# A minibinder at the loop and helices of a VapC toxin

A proline in a surface loop was the landmark of this site, with methionine and tyrosine side chains of the starting minibinder gathered around it. The target was a VapC family toxin from a type II toxin-antitoxin system of Pseudonocardiaceae. All structures described here were modelled, and the effects on binding were estimated from them without experimental testing.

Target sequence: MIYLDSCAAIKLLVAEPESAALVDWLSGRESEVVMSSGLLRVELHRALHRIGAAADVVKQADQLLDGLHLRPIDAVLRDAARLDGQHLRSLDAIHLATALSSASAPTFVTYDTKLARHAHQAGLRVAAPGAPTAALPSEG

Starting binder, 90 residues: RLKDFLKELRERIGFDEEMTMERTEDGYIYKFETKTITVIVHVVDNRIEPLTSDNVESQDDNTLVLRDGDYTYRFVVDDGRLYVLFVDNQ

The two are predicted to dock like this:
Amino acid sequence: MIYLDSCAAIKLLVAEPESAALVDWLSGRESEVVMSSGLLRVELHRALHRIGAAADVVKQADQLLDGLHLRPIDAVLRDAARLDGQHLRSLDAIHLATALSSASAPTFVTYDTKLARHAHQAGLRVAAPGAPTAALPSEG
Amino acid sequence: RLKDFLKELRERIGFDEEMTMERTEDGYIYKFETKTITVIVHVVDNRIEPLTSDNVESQDDNTLVLRDGDYTYRFVVDDGRLYVLFVDNQ
Repeated sequence: MIYLDSCAAIKLLVAEPESAALVDWLSGRESEVVMSSGLLRVELHRALHRIGAAADVVKQADQLLDGLHLRPIDAVLRDAARLDGQHLRSLDAIHLATALSSASAPTFVTYDTKLARHAHQAGLRVAAPGAPTAALPSEG
Repeated sequence: RLKDFLKELRERIGFDEEMTMERTEDGYIYKFETKTITVIVHVVDNRIEPLTSDNVESQDDNTLVLRDGDYTYRFVVDDGRLYVLFVDNQ
């Protein structure tokens, strides 16, 4: 089970230094279910608007999202509100609570070092394929 | 589904190109390579400056547009991060 947050998912739509490594890492794990929050649909499209992405990239975002198992935001709001972490941001709390709601604990894929720390402290394995810092202990 | 998406993604030009990033004292240097061009850019805060001038069609503070034959590459800095988008001019 793999969980993608928004910074990981955007690397599958536009070229960033880590994109090739992320694609290779996912391709080596084709048997695993890849999940996220329904929040991801909003975050990806807002990010594409900010960077001026063309219509074909916007369509690819919907194709990516249709390939993921997205959980409804409403299912985790109470758990997200109650998560530990004084500096855990609200949208990050929704992602983390969504990952923790899975019966099979996913590997949490994020490139946000603060969110990675919160996910690790919550007991999740964390991965950031291609990241220059190997500061995160779990690489899957 | 997702594997079909990933297969199609690898066929896009933007993911066949090589990009590297190196931290500097005040920002980041990115190297973007295609078959025909090499682009080196310096990103500081939300600004982009090309260190190579070849193939630059236009730029502003956070955007750089490059032409490589039939392809146009748009470099966009958003929240201190570099994104590369391509436009097929065919």

The binder laid its first helix against helices of the target and its eighth strand alongside the target loop from Val14 to Pro17. Each mutant carried a swap in the binder and was compared with the reference, meaning the best design so far, initially the starting sequence.

## Around the proline loop

Tyr30→Phe removed the hydroxyl from a residue in the binder's second strand that rested on target Pro17. Predicted binding was weaker. The mutant could not be placed reliably on the target, so the hydroxyl's role remained unclear.

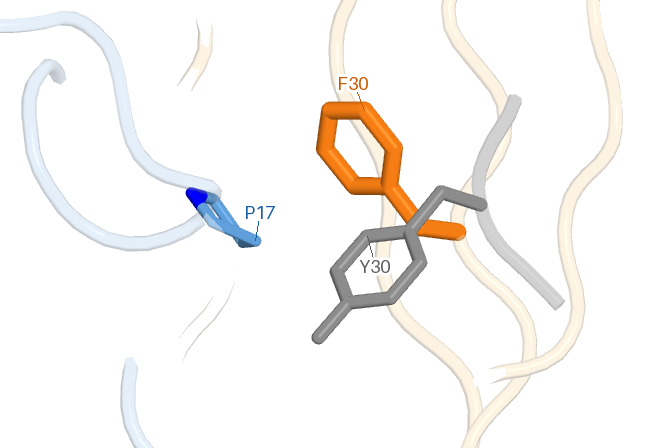
Binder Tyr30→Phe beside target Pro17, with the old side chain gray, the new one orange and the target residue blue. The close-ups each come from a single predicted structure, whose polar contacts are dashed; the text goes by what most predictions agree on, which may be fewer bonds.

Met21→Pro changed another neighbour of target Pro17, in the binder's first strand. This mutant was far inferior by the score and had no dependable binding geometry. Proline lacks a backbone NH and restricts backbone angles, so it may have disrupted the strand.

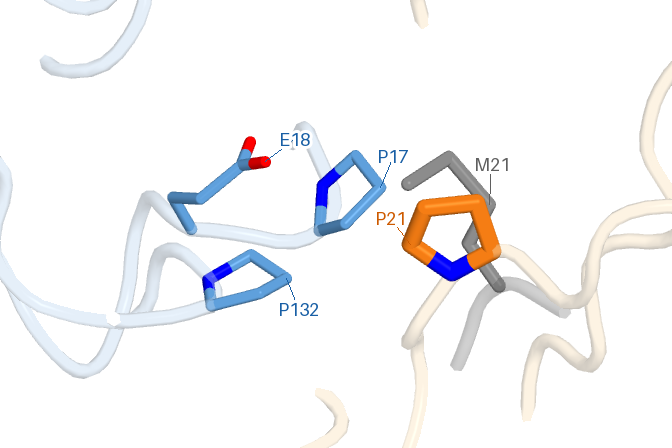
Binder Met21→Pro with target Pro17, Glu18 and Pro132.

## The eighth strand and its surroundings

Val84→Ile lengthened a residue whose backbone was hydrogen-bonded to the backbone of target Ala15. The predicted effect was strongly negative, and no trustworthy complex emerged. Isoleucine could make the same bond, which suggested that its extra bulk disturbed the strand's positioning.

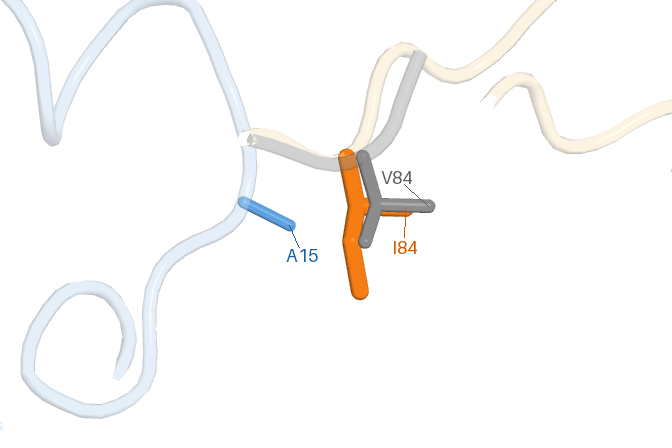
Binder Val84→Ile next to target Ala15.

Arg81→Trp replaced a positive side chain on the same strand, close to the similarly charged target Lys11, with a large aromatic one. The swap was predicted to diminish binding greatly. The binder's placement became uncertain, and any relief of charge repulsion was apparently outweighed.

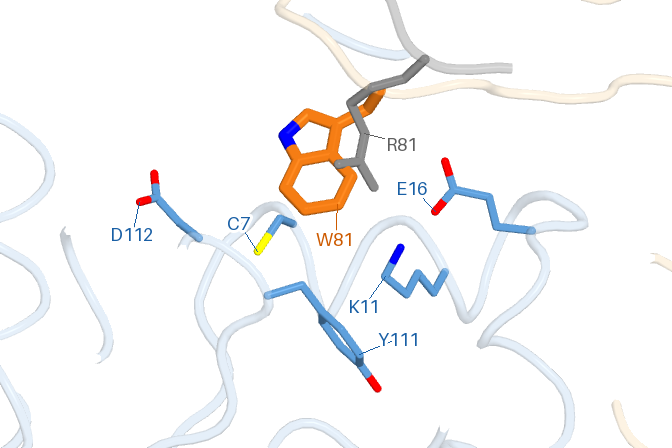
Binder Arg81→Trp with target Cys7, Lys11, Glu16, Tyr111 and Asp112.

Leu85→Arg put a charge where leucine had nestled against target Val14, Ile51 and Ala53. Predicted binding was much weaker, with no well-defined arrangement of the partners. A likely cause was the cost of stripping water from arginine against a nonpolar patch.

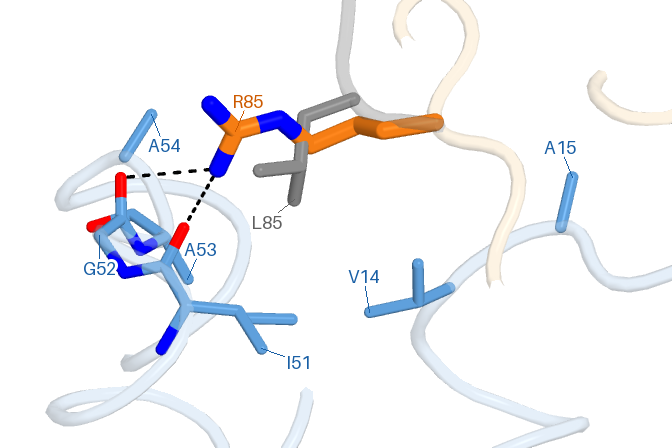
Binder Leu85→Arg among target Val14, Ala15 and Ile51 through Ala54.

Arg81→Ser placed a small, neutral, polar residue at the position near target Lys11. The mutant was inferior by the score and lacked a reliable bound model. Since a small replacement also lost ground, bulk alone seemed unable to explain this position's sensitivity.

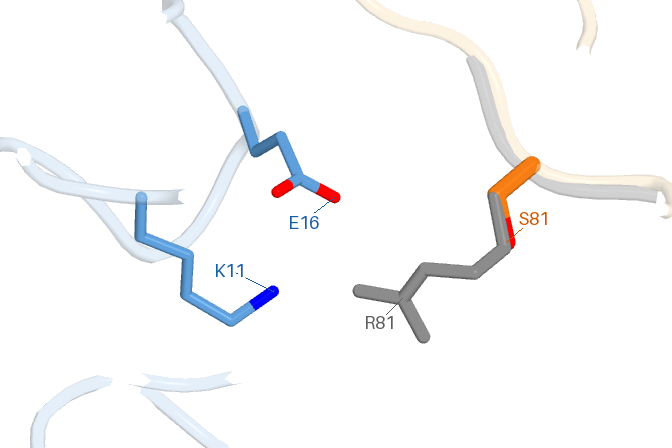
Binder Arg81→Ser near target Lys11 and Glu16.

## Across the binder's sheet

Tyr30→Met exchanged the ring lying against target Pro17 for a flexible chain. The predicted effect was negative, and the new contacts could not be established. Together with the phenylalanine result, this suggested a preference for the whole tyrosine side chain, hydroxyl included.

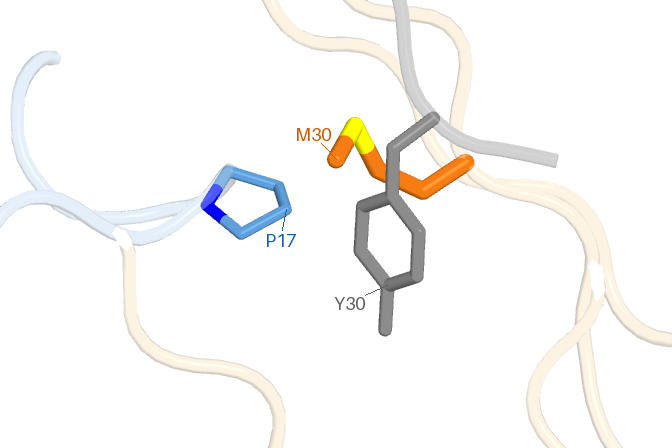
Binder Tyr30→Met beside target Pro17.

Val84→Phe introduced a ring at the residue paired through its backbone with target Ala15. Predicted binding became far weaker, and the complex was poorly defined. Both larger side chains had now fared badly, consistent with limited room around binder Val84.

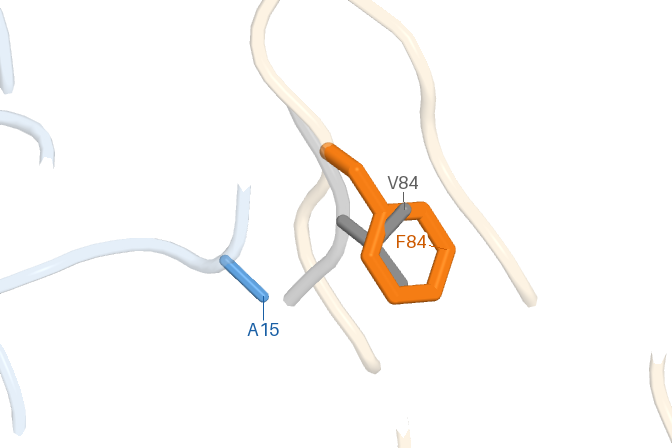
Binder Val84→Phe next to target Ala15.

Asp78→Ala removed a carboxylate from the seventh strand, where aspartate had touched target Ile51 and formed a salt bridge with target Arg50. By the score, the mutant was greatly inferior. No credible placement remained to inspect, but the loss of charge pairing was a plausible cause.

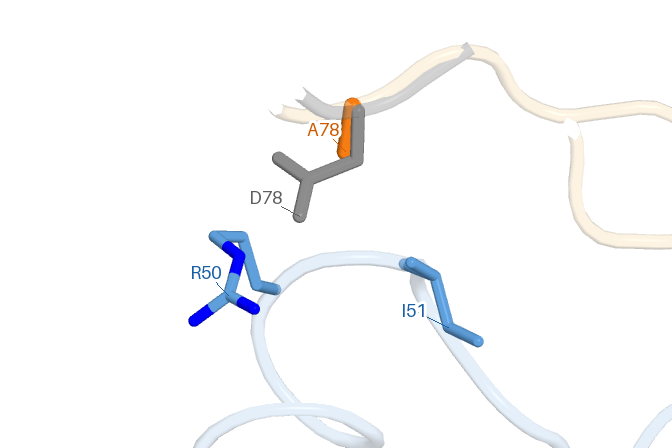
Binder Asp78→Ala with target Arg50 and Ile51.

Leu85→Phe enlarged the side chain that met target Val14, Ile51 and Ala53. Predicted binding was essentially unchanged, and leucine stayed. The ring kept those contacts and reached target Gly52 and Val57, so the patch appeared to accept more bulk without rewarding it.

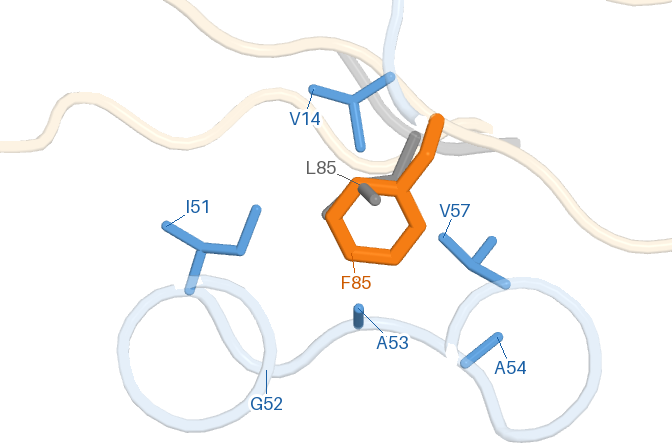
Binder Leu85→Phe among target Val14, Ile51 through Ala54, and Val57.

Asp78→Glu extended the acidic residue beside target Arg50 and Ile51 by a methylene group. The mutant was about level with the reference and was not adopted. Glutamate touched both target residues but lacked the salt bridge. That bridge therefore seemed dispensable, and alanine may instead have lacked the necessary reach or general negative charge.

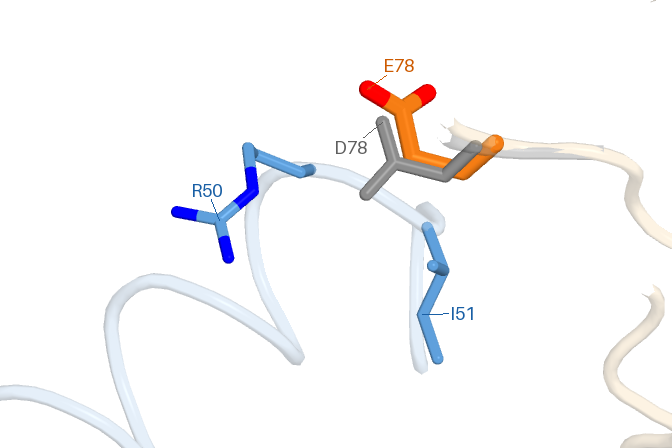
Binder Asp78→Glu with target Arg50 and Ile51.

Arg81→Val substituted a short, branched hydrophobic residue for the arginine near target Lys11. This was predicted to diminish binding sharply, and it left the binder's orientation unresolved. Every uncharged replacement had been inferior, implying that arginine's charge or length did something the starting contacts did not reveal.

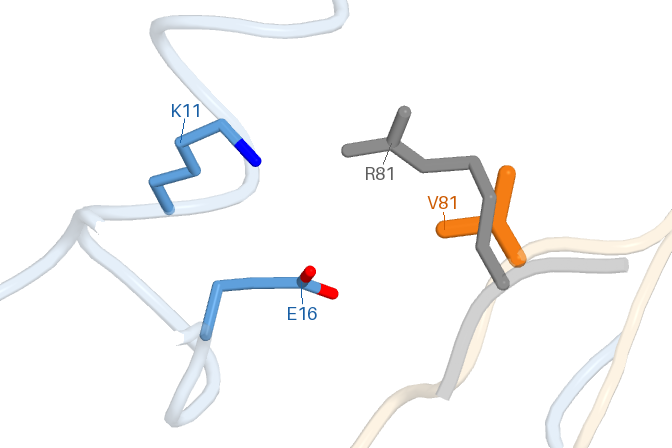
Binder Arg81→Val near target Lys11 and Glu16.

Met21→Ala shortened the first-strand side chain that leaned on target Pro17. Predicted binding was stronger, and this mutant became the reference. Binder Ala21 touched Leu136 in the target's C-terminal tail, while binder Tyr28 gained contacts with target Ala135 and Leu136. Binder Arg81 also formed a salt bridge with target Glu18. Alanine may have made room for these adjustments while preserving the strand backbone, as proline could not.

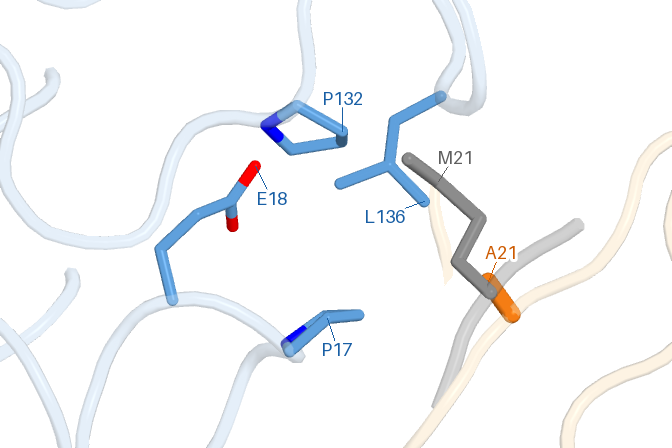
Binder Met21→Ala with target Pro17, Glu18, Pro132 and Leu136.

Leu85→Tyr, made with Ala21 in place, brought a phenol to the patch of target Val14, Ile51 and Ala53. The mutant was superior by the score, and the swap was carried forward. Tyrosine lay against target Val14, Ala53, Ala54 and Val57 and hydrogen-bonded to the backbone of target Gly52. An uncharged ring with a polar tip seemed to suit a nonpolar patch bordered by backbone groups. The hydroxyl might explain the advantage over phenylalanine, although that swap had been tested in the earlier reference.

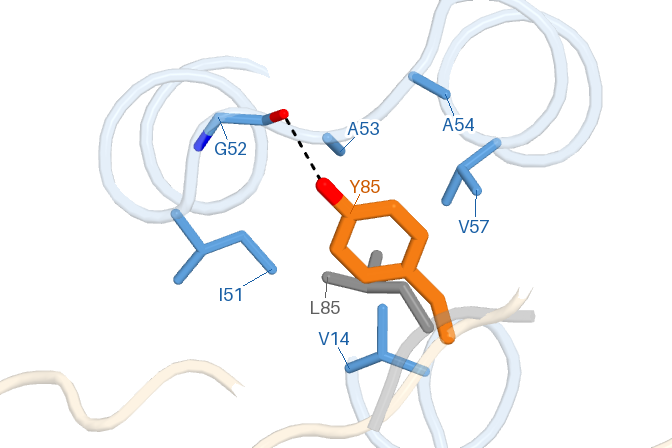
Binder Leu85→Tyr among target Val14, Ile51 through Ala54, and Val57.

Thr38→Ser took a methyl group from a third-strand residue with no persistent contact with the target. The predicted effect was neutral, and threonine was retained. Serine made no lasting contact either, which probably accounted for the indifference.

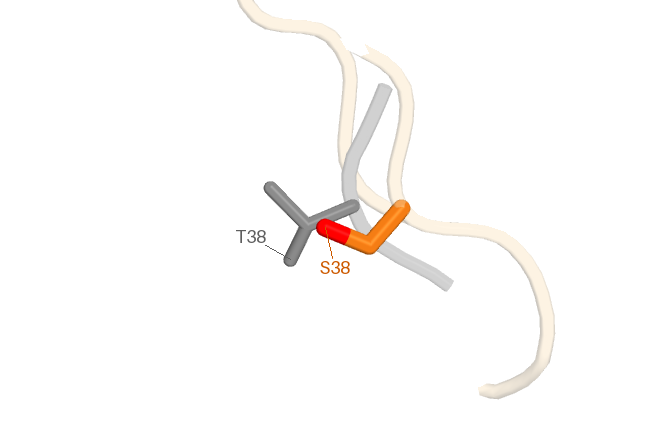
Binder Thr38→Ser, with no target residue near enough to be drawn.

## The binder's first helix and following loop

Leu2→Tyr enlarged a helix residue seated against target Val34 and Leu68. Predicted binding stayed about the same, so the reference stood. Tyrosine additionally reached target Leu64 and Gly67, and binder Leu9 met target Val23, but the broader contact brought no evident benefit.

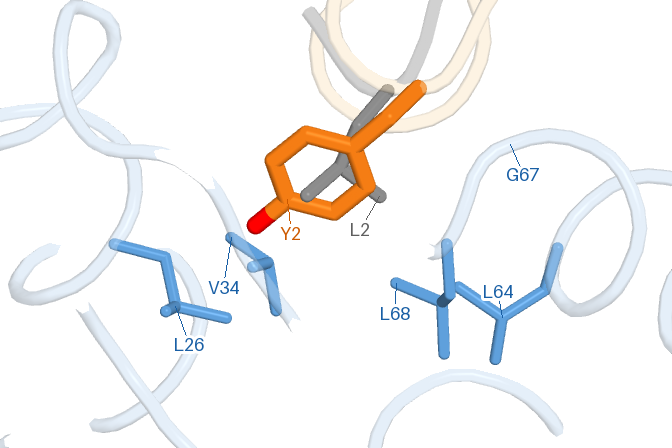
Binder Leu2→Tyr with target Leu26, Val34, Leu64, Gly67 and Leu68.

Met19→His put a polar ring in the binder loop, where methionine had stretched across target Ala15, Glu16 and Pro17. The predicted effect was severely negative, and no convincing bound arrangement was found. Histidine may have been too polar or too short to cover this stretch.

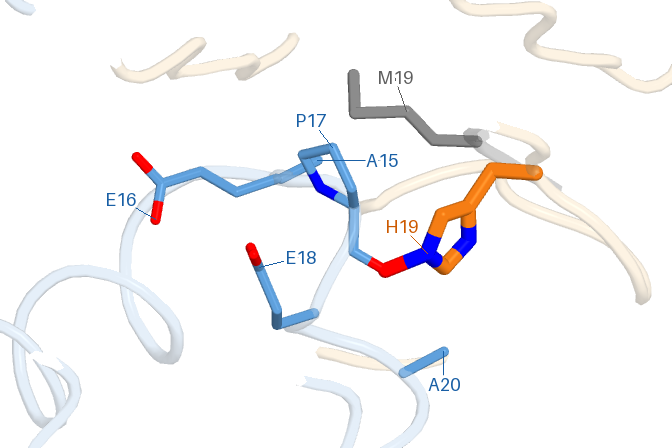
Binder Met19→His beside target Ala15 through Glu18 and Ala20.

Arg10→Leu removed the charge from a helix residue that touched target Val23 and formed a salt bridge with target Asp24. The mutant proved inferior by the score. Leucine preserved the contact with target Val23, leaving the lost salt bridge as the likely reason.

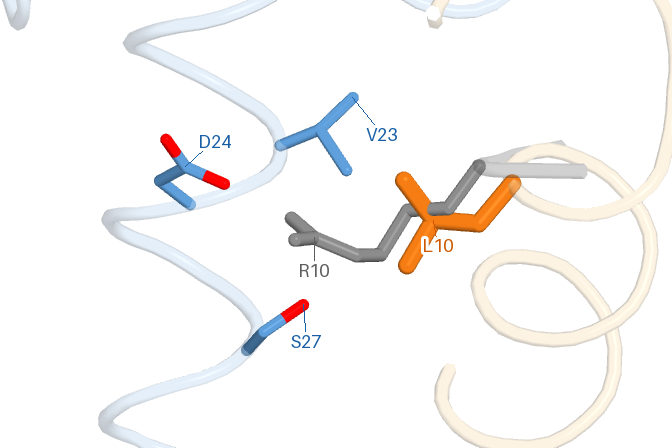
Binder Arg10→Leu with target Val23, Asp24 and Ser27.

Met19→Trp placed an indole at the position spanning target Ala15, Glu16 and Pro17. The swap was predicted to boost binding and was kept. Tryptophan covered the same residues, perhaps with a broader nonpolar face than methionine or histidine could offer.

The interface also shifted elsewhere. Binder Leu9 met target Val23, and binder Phe86 touched target Gln60 and hydrogen-bonded to it through its own backbone. Binder Tyr30 left target Pro17, while binder Val76 and Asp78 lost contact with target Ile51. Part of the gain may therefore have come from a resettling of the whole binder.

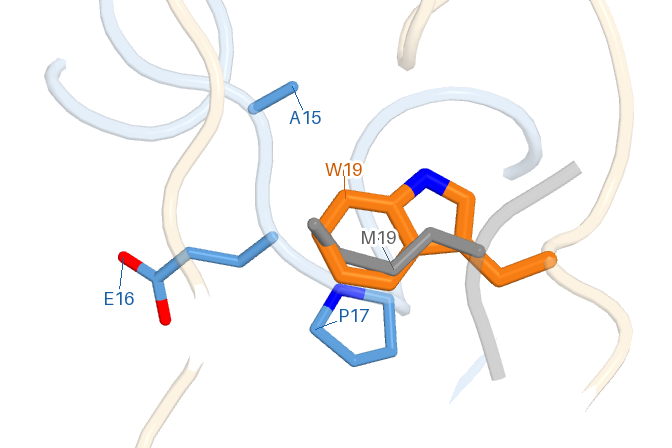
Binder Met19→Trp beside target Ala15, Glu16 and Pro17.

## The interface as a whole

The best design was Met19→Trp + Met21→Ala + Leu85→Tyr. It was far superior to the start by the score, and its interface was modelled with confidence.

Final binder: RLKDFLKELRERIGFDEEWTAERTEDGYIYKFETKTITVIVHVVDNRIEPLTSDNVESQDDNTLVLRDGDYTYRFVVDDGRLYVYFVDNQ

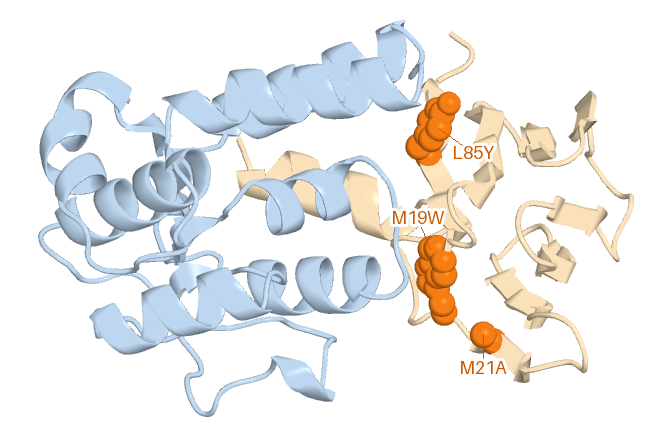
The whole final complex, with the target pale blue, the binder pale orange and the changed side chains Trp19, Ala21 and Tyr85 as orange spheres.

Several contacts seen along the way were absent from this model, including those with the target's tail, the salt bridge to target Glu18 and the hydrogen bond to target Gly52, so explanations resting on them remained tentative. Binder Tyr85 still touched target Val14 and Val57, and binder Val87 and Asp88 engaged target Asp56.

The predictions favored a binder that covered the target's Val14 to Pro17 loop with aromatic side chains, here Phe15, Trp19, Tyr83 and Tyr85, and paired the backbone of a compact Val84 with target Ala15. On the binder's helix, Leu2, Phe5, Leu6 and Leu9 supplied a hydrophobic face, and a positive Arg10 matched target Asp24. Alanine was preferred at binder position 21. Tyr30, Arg81 and an acidic residue at 78 were favored in the starting binder, although none made a steady target contact in the final model.

Within the binder, the predictions argued against proline at 21, histidine at 19, arginine at 85, larger side chains at 84, and removal of the charge at 10, 78 or 81.